Designing a minibinder against uracil phosphoribosyltransferase

A methionine sits at the very tip of the target chain, at the head of a short strand, with a phenylalanine nearby and a helix rich in lysine and arginine off to one side. This is the surface we are looking at, on uracil phosphoribosyltransferase from Alphaproteobacteria. All the structures and binding effects here come from computer models, and experiments might tell a different story.

Here is the target: MLTLIKSPFIDYKLTILRNKKTRNSLFRQTMNEISYLIAGEVLKFYKYNKITIETPITKTRGTNLSEKIIIVPILRAGLGLIEGFVKFLPNVEKGHIGLYRNEQTYQPVEYLCKLPKVGNKHIIVLDPMLATGNSSSAAIDLVKKNGVKISNIKLVSLLASPEGLKNLRKKQRGLHVFTCSIDKKLNKNKFIVPGLGDAGDRYMGT

And here is the starting binder, 75 residues long: MKLSELFEKIKELAEELGEEVIFEPFTTESGFNFISIRLVGRIYVYDLDDEDDEELYPYYELDFKIIKEFAEQYR

Co-folded model of the target and the binder:
Amino acid sequence: MLTLIKSPFIDYKLTILRNKKTRNSLFRQTMNEISYLIAGEVLKFYKYNKITIETPITKTRGTNLSEKIIIVPILRAGLGLIEGFVKFLPNVEKGHIGLYRNEQTYQPVEYLCKLPKVGNKHIIVLDPMLATGNSSSAAIDLVKKNGVKISNIKLVSLLASPEGLKNLRKKQRGLHVFTCSIDKKLNKNKFIVPGLGDAGDRYMGT
Amino acid sequence: MKLSELFEKIKELAEELGEEVIFEPFTTESGFNFISIRLVGRIYVYDLDDEDDEELYPYYELDFKIIKEFAEQYR
């Protein structure tokens, strides 16, 4: 399933991120801000239980999140999307996946995979740039190797190429994907067009 | 179910709930043909070129269950 996170306010924040004149501090701040909006939309796709609570005045009905979530950024760029989830879920567990591209094969190579105990927990993989889909697919494979069903995995991106979405849909059937934009294409250098450049470098100031 | 059958079920669901549904096709510069489906404040996107991919048919049934659950919960 592909869910599009779109509104005039999301588009406003995306415009700041896309603008080449946006310096590192404003880029980082805006990425963190949009991560709150993204988290608000993604968290709608979980189960909530009815509960009874007591206000200072009276008992009333409430709701509670019934599913346990682990957030897993793909380093480095995925770090830009964690803030919304941590802010809304202050006790959320975190993992980290580090991948680099082999310059000869163009395939992702794991250099880090740190996950808490997964059990029956849900995983949110964070990767702002769904370009070829190869890094995202490799990260999903690592999560699945740790015993997580595809139905318990969501992938959250900021921008996606049509090519990357097609590739990921073939490799990771049944994955629920979120993005704020489906951009026009993937170019010869594997950049999303119009895109925003290198999200990792722009977020980190490298 | 086929992708076209998923679309008919979403239309039927929207009518049953008395909710607006909006189908908006779009094509990317690289030639991908998508359709966006807005229902109850959520946007779902499908590749129209997947109509004949029978490996996706069970997943469209699961997708409809998810779409229905969240559309009914919003009411």

The binder lays its third strand alongside the target's first, with backbone hydrogen bonds from binder Ile43 and Val45 to target Leu4 and Leu2. Its first and second strands cover target Pro162, and its second helix runs past target Arg173, Met1 and Phe45. We compare each variant with the current lead, which to begin with is this starting design.

1. We start with phenylalanine in place of binder Val45, and predicted affinity decreases sharply. The valine pairs its backbone with target Leu2 and rests its side chain against Leu2, Leu4 and Ile182. With phenylalanine, the model finds no reliable way to seat the binder. Valine is compact and suits strands, so a likely explanation is that the ring needs more room than the paired strands allow. We keep the valine.

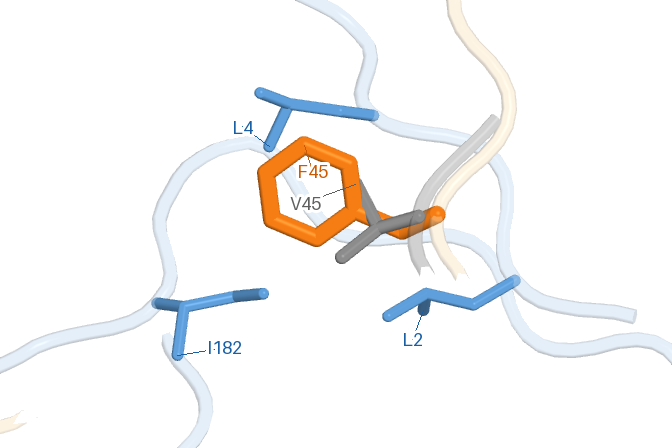
Phenylalanine in place of binder Val45 near target Leu2, Leu4 and Ile182, with the old side chain gray, the new one orange and the target's residues blue. Only one of the repeated predictions is pictured each time, with dashes for its possible hydrogen bonds; the discussion ignores those that don't recur across predictions.

2. Next comes asparagine in place of binder Asp47, which is predicted to be deleterious. The aspartate, on the third strand, lies against target Arg169 and forms a salt bridge with it. Asparagine has nearly the same shape but no charge, and it makes no lasting contact with the target. That points to the charge as the useful feature, and Asp47 stays.

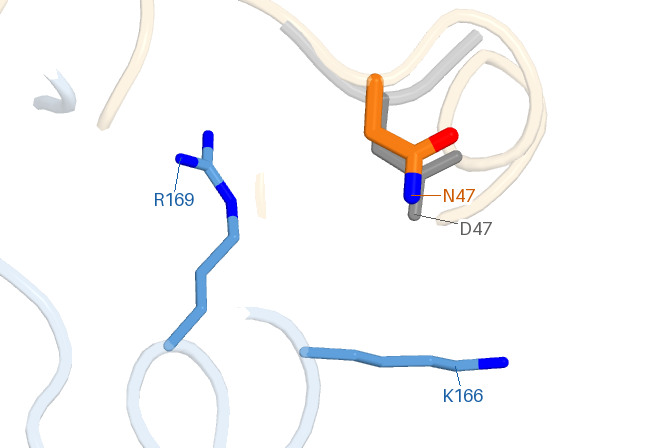
Asparagine in place of binder Asp47, shown with target Lys166 and Arg169.

3. Now take phenylalanine in place of Leu56 together with arginine in place of Gln73, both on the binder's second helix. Predicted affinity increases. The leucine only grazes target Arg169 and Arg173, whereas the phenylalanine settles against both, and aromatic rings are good partners for arginine's flat, charged end. Gln73 has no persistent contact, but the longer arginine hydrogen-bonds to the backbone of target Tyr46. Elsewhere, binder Arg42 gains a salt bridge with target Glu41, and binder Ile66 and Ile67 pick up target Phe45 and Met1, respectively. We cannot divide the credit between the mutations, and both go into the current lead.

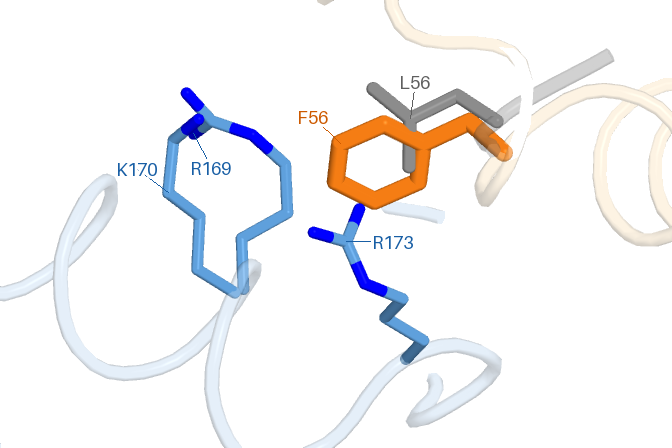
Phenylalanine in place of binder Leu56, shown with target Arg169, Lys170 and Arg173.

4. Putting leucine back in place of binder Phe56, with alanine in place of Arg73, gives a predicted loss. Leucine still touches target Arg169 but lets go of Arg173, and alanine has no side-chain donor for the Tyr46 backbone. Binder Ser30 picks up target Lys185, but the Arg42 salt bridge disappears, as does packing from binder Ile66 to target Phe45 and from binder Phe70 to target Lys44. Again the two positions change together, so either or both could matter. Phe56 and Arg73 remain.

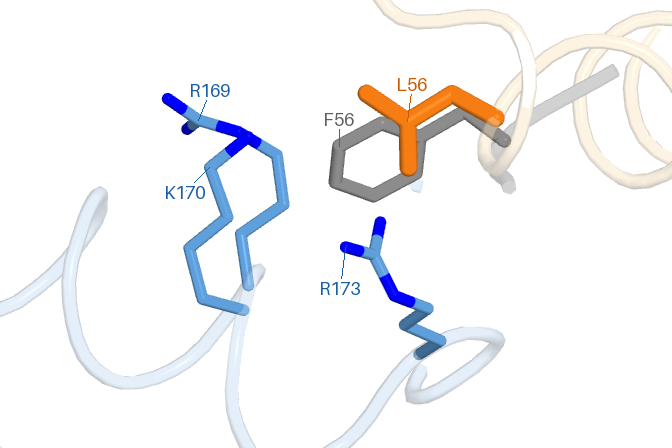
Leucine in place of binder Phe56, shown with target Arg169, Lys170 and Arg173.

5. On the binder's first strand, valine in place of Thr28 is predicted to be strongly deleterious. The threonine sits against target Pro162, while the variant has no convincing bound arrangement. Swapping a hydroxyl for a methyl hardly changes the size, and that contact does not explain so large an effect. The hydroxyl may help shape the binder locally, but that is a guess. We stay with threonine.

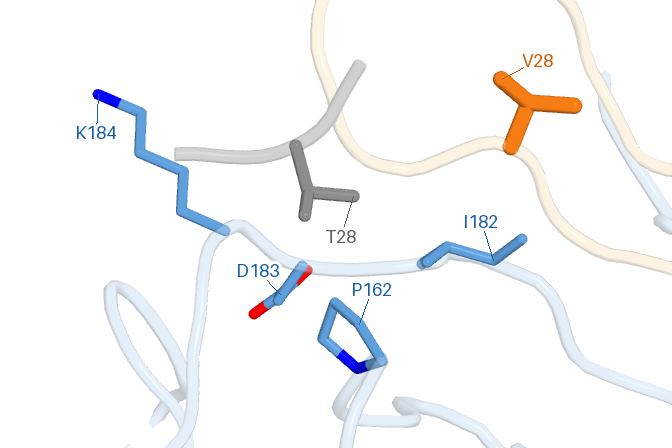
Valine in place of binder Thr28, laid onto the earlier design's pose, with target Pro162, Ile182, Asp183 and Lys184.

6. With isoleucine in place of binder Phe32, we see a large predicted loss. From the second strand, the phenylalanine spreads across target Pro162, Glu163 and Lys166. The isoleucine variant cannot be placed on the target with confidence. Both side chains are hydrophobic, so shape is the likelier issue, since a flat ring can cover proline and its neighbours in a way a branched chain may not. Phe32 is retained.

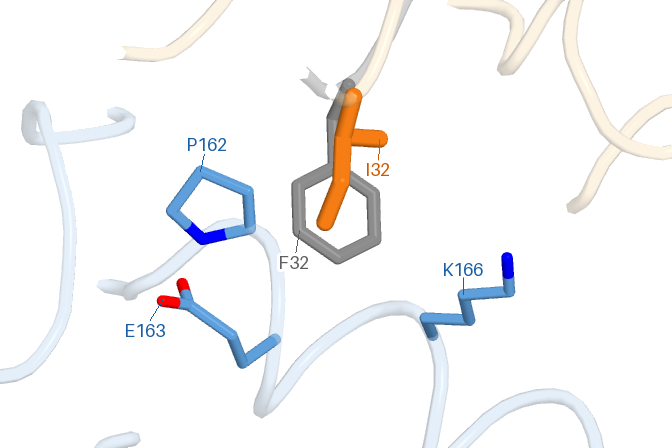
Isoleucine in place of binder Phe32, shown with target Pro162, Glu163 and Lys166.

7. What about glycine in place of binder Asp53? Predicted affinity decreases steeply. This loop aspartate forms a salt bridge with target Arg173, and with glycine the model no longer settles on a complex. Glycine both removes the charge and frees the backbone, so a lost attraction and a looser loop are each plausible causes. The current lead keeps its aspartate.

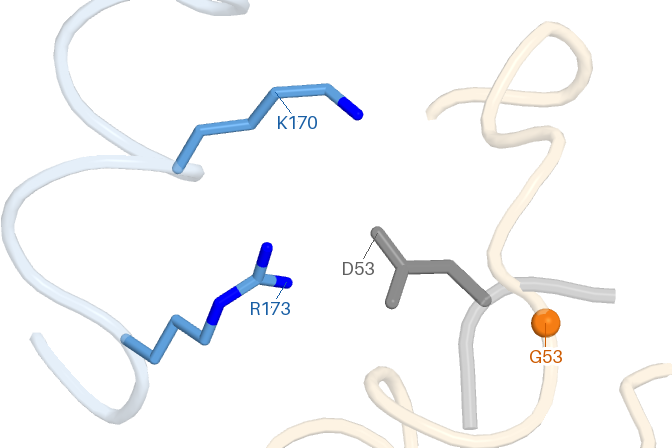
Glycine in place of binder Asp53, laid onto the earlier design's pose, with target Lys170 and Arg173.

8. Here we combine tryptophan in place of binder Phe32 with glutamate in place of Asp47, and the pair is predicted to be highly deleterious. Tryptophan touches the same target residues as phenylalanine. Glutamate keeps the negative charge, but moves its packing and salt bridge from target Arg169 to Lys166. Farther away, binder Arg73 loses its hydrogen bond to target Tyr46, and binder Tyr74 leaves target Lys44. The larger side chains may shift the whole binder, though we cannot say which is responsible. Neither is carried forward.

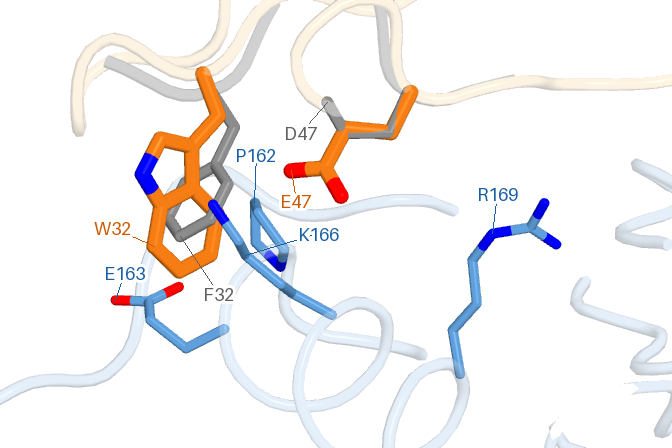
Tryptophan in place of binder Phe32 and glutamate in place of Asp47, shown with target Pro162, Glu163, Lys166 and Arg169.

9. Asparagine in place of Glu55, on the binder's second helix, is predicted to be neutral. The glutamate lies against target Arg173 and forms a salt bridge, while asparagine keeps only the packing. Perhaps this charge is dispensable because binder Asp53 already pairs with the same arginine. The current lead is unchanged.

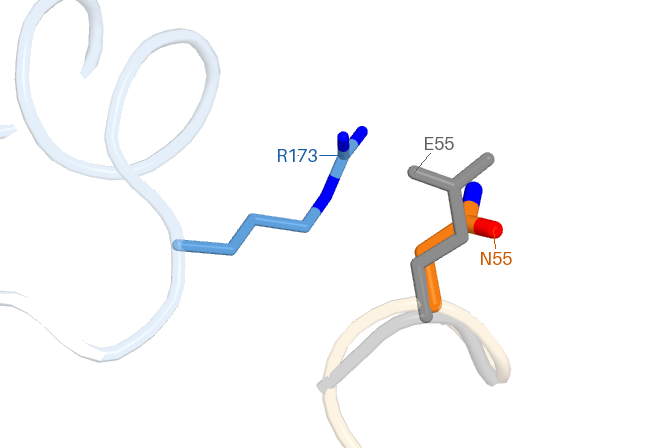
Asparagine in place of binder Glu55, shown with target Arg173.

10. Further along that helix, we put valine in place of binder Ile66, and predicted affinity decreases. Both side chains touch target Met1 and Phe45, so the partners alone do not account for the difference. Valine is a carbon smaller and less comfortable in a helix, and may fill this hydrophobic patch less snugly. Isoleucine stays.

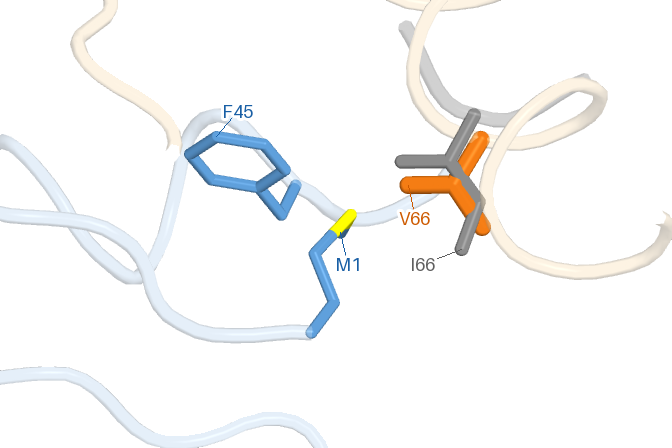
Valine in place of binder Ile66, shown with target Met1 and Phe45.

11. Glutamate in place of binder Asp63 brings a large predicted loss. Either acid rests against target Met1 from the second helix, and the changes turn up elsewhere. Binder Ser30 loses its hydrogen bond to the backbone of target Lys184, and binder Asp50 loses its salt bridge with target Arg169. The extra length may nudge the binder out of position, although the local contact offers no explanation. We keep Asp63.

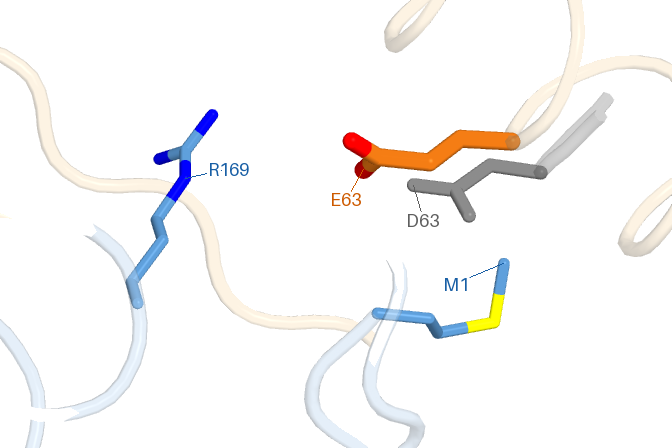
Glutamate in place of binder Asp63, shown with target Met1 and Arg169.

12. When we try tyrosine in place of binder Phe70, predicted affinity decreases greatly. The phenylalanine, also on the second helix, lies against target Lys44 and Phe45, but the tyrosine variant yields no dependable complex. The only addition is a hydroxyl, which may lack either room or a hydrogen-bonding partner here. The current lead holds on to Phe70.

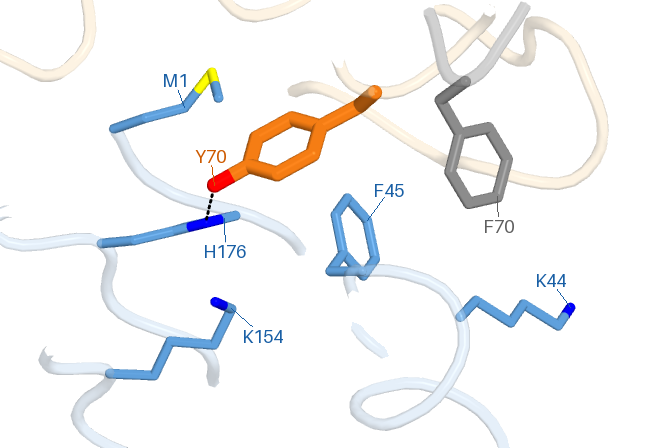
Tyrosine in place of binder Phe70, shown with target Met1, Lys44, Phe45, Lys154 and His176.

13. Tryptophan in place of binder Val45, together with glutamine in place of Asp50, is predicted to be severely deleterious. In the current lead, the valine pairs with target Leu2 and touches Leu2 and Ile182, while the loop aspartate forms a salt bridge with target Arg169. The variant has no trustworthy binding mode. Crowding at position 45 would fit what we see with phenylalanine, but the lost charge could contribute too. Both mutations are set aside.

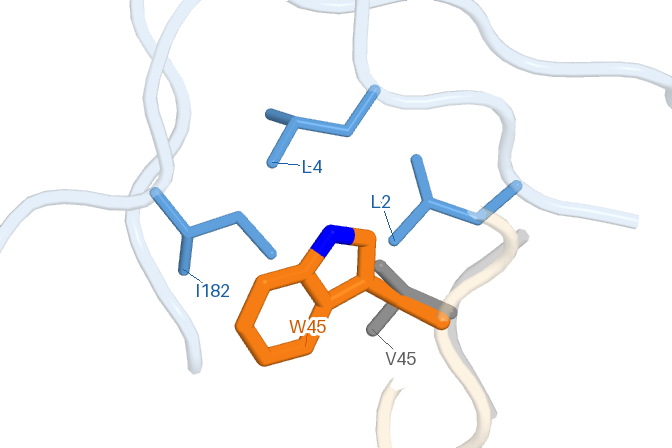
Tryptophan in place of binder Val45, shown with target Leu2, Leu4 and Ile182.

14. On the binder's third strand, glutamine in place of Arg42 gives a predicted gain. The arginine touches target Phe45 and forms a salt bridge with Glu41, but it also holds a positive charge close to target Lys44. Glutamine keeps the Phe45 contact and hydrogen-bonds to Glu41. Relief from the repulsion probably outweighs the lost salt bridge. This variant becomes the current lead.

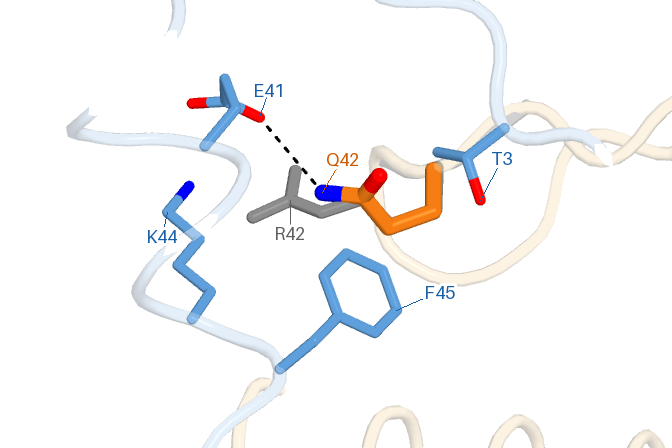
Glutamine in place of binder Arg42, shown with target Thr3, Glu41, Lys44 and Phe45.

15. With tyrosine in place of binder Phe34 and histidine in place of Arg75, predicted affinity decreases. Either ring at position 34, on the second strand, rests on target Pro162, and neither residue at the binder's tail stays in touch with the target. Binder Glu29 even gains a salt bridge with target Lys184, and binder Tyr74 a hydrogen bond to the backbone of target Lys44. The contacts leave this loss unexplained, and we cannot pin it on either mutation. Neither is kept.

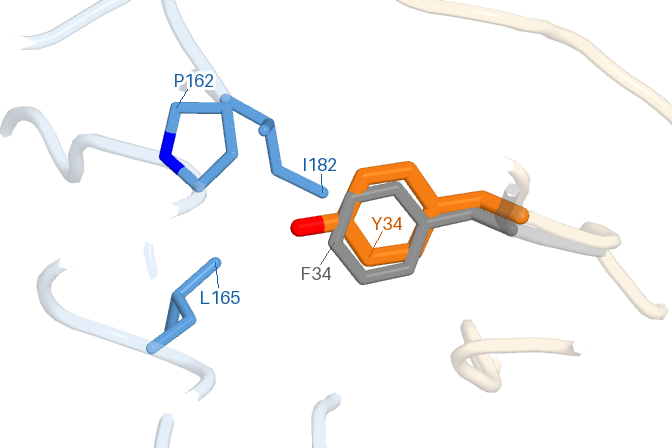
Tyrosine in place of binder Phe34, shown with target Pro162, Leu165 and Ile182.

The best design overall is variant 14, with glutamine in place of Arg42, phenylalanine in place of Leu56 and arginine in place of Gln73. Its interface is modelled with confidence, and it shows a large predicted gain over the start.

Here is its sequence: MKLSELFEKIKELAEELGEEVIFEPFTTESGFNFISIRLVGQIYVYDLDDEDDEEFYPYYELDFKIIKEFAERYR

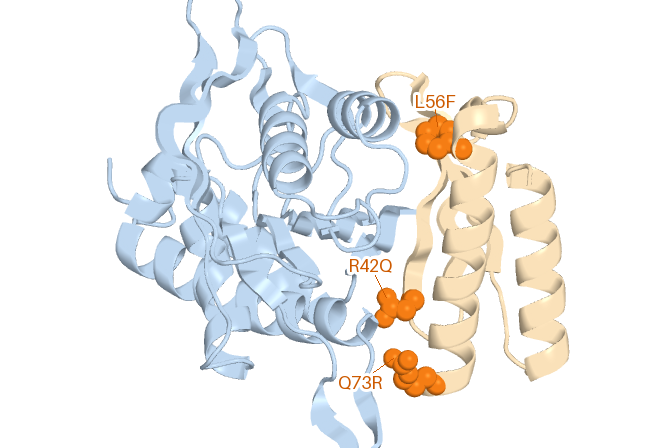
The whole final complex, with the target pale blue, the binder pale orange and the side chains that differ from the start as orange spheres.

So what does this target want from a binder? The predictions favor a strand paired with target Leu2 and Leu4, with a compact valine at binder position 45. They favor Thr28 and the rings of Phe32 and Phe34 over target Pro162, and Asp63, Ile66 and Phe70 around target Met1 and Phe45.

Facing target Arg169 and Arg173, they favor aspartates at binder positions 47 and 53, while the charge at 55 appears optional and Asp50 is never tested alone. Binder Phe56 against those arginines and Arg73 reaching the target backbone are favored as a pair. At binder position 42, between target Glu41 and Lys44, a neutral hydrogen-bonding side chain is preferred.

The things to avoid, on these predictions, are bulky rings at binder position 45, glycine at 53 and a positive charge at 42. Be wary of conservative swaps as well, because at positions 28, 63, 66 and 70 a single small chemical change is enough for a predicted loss.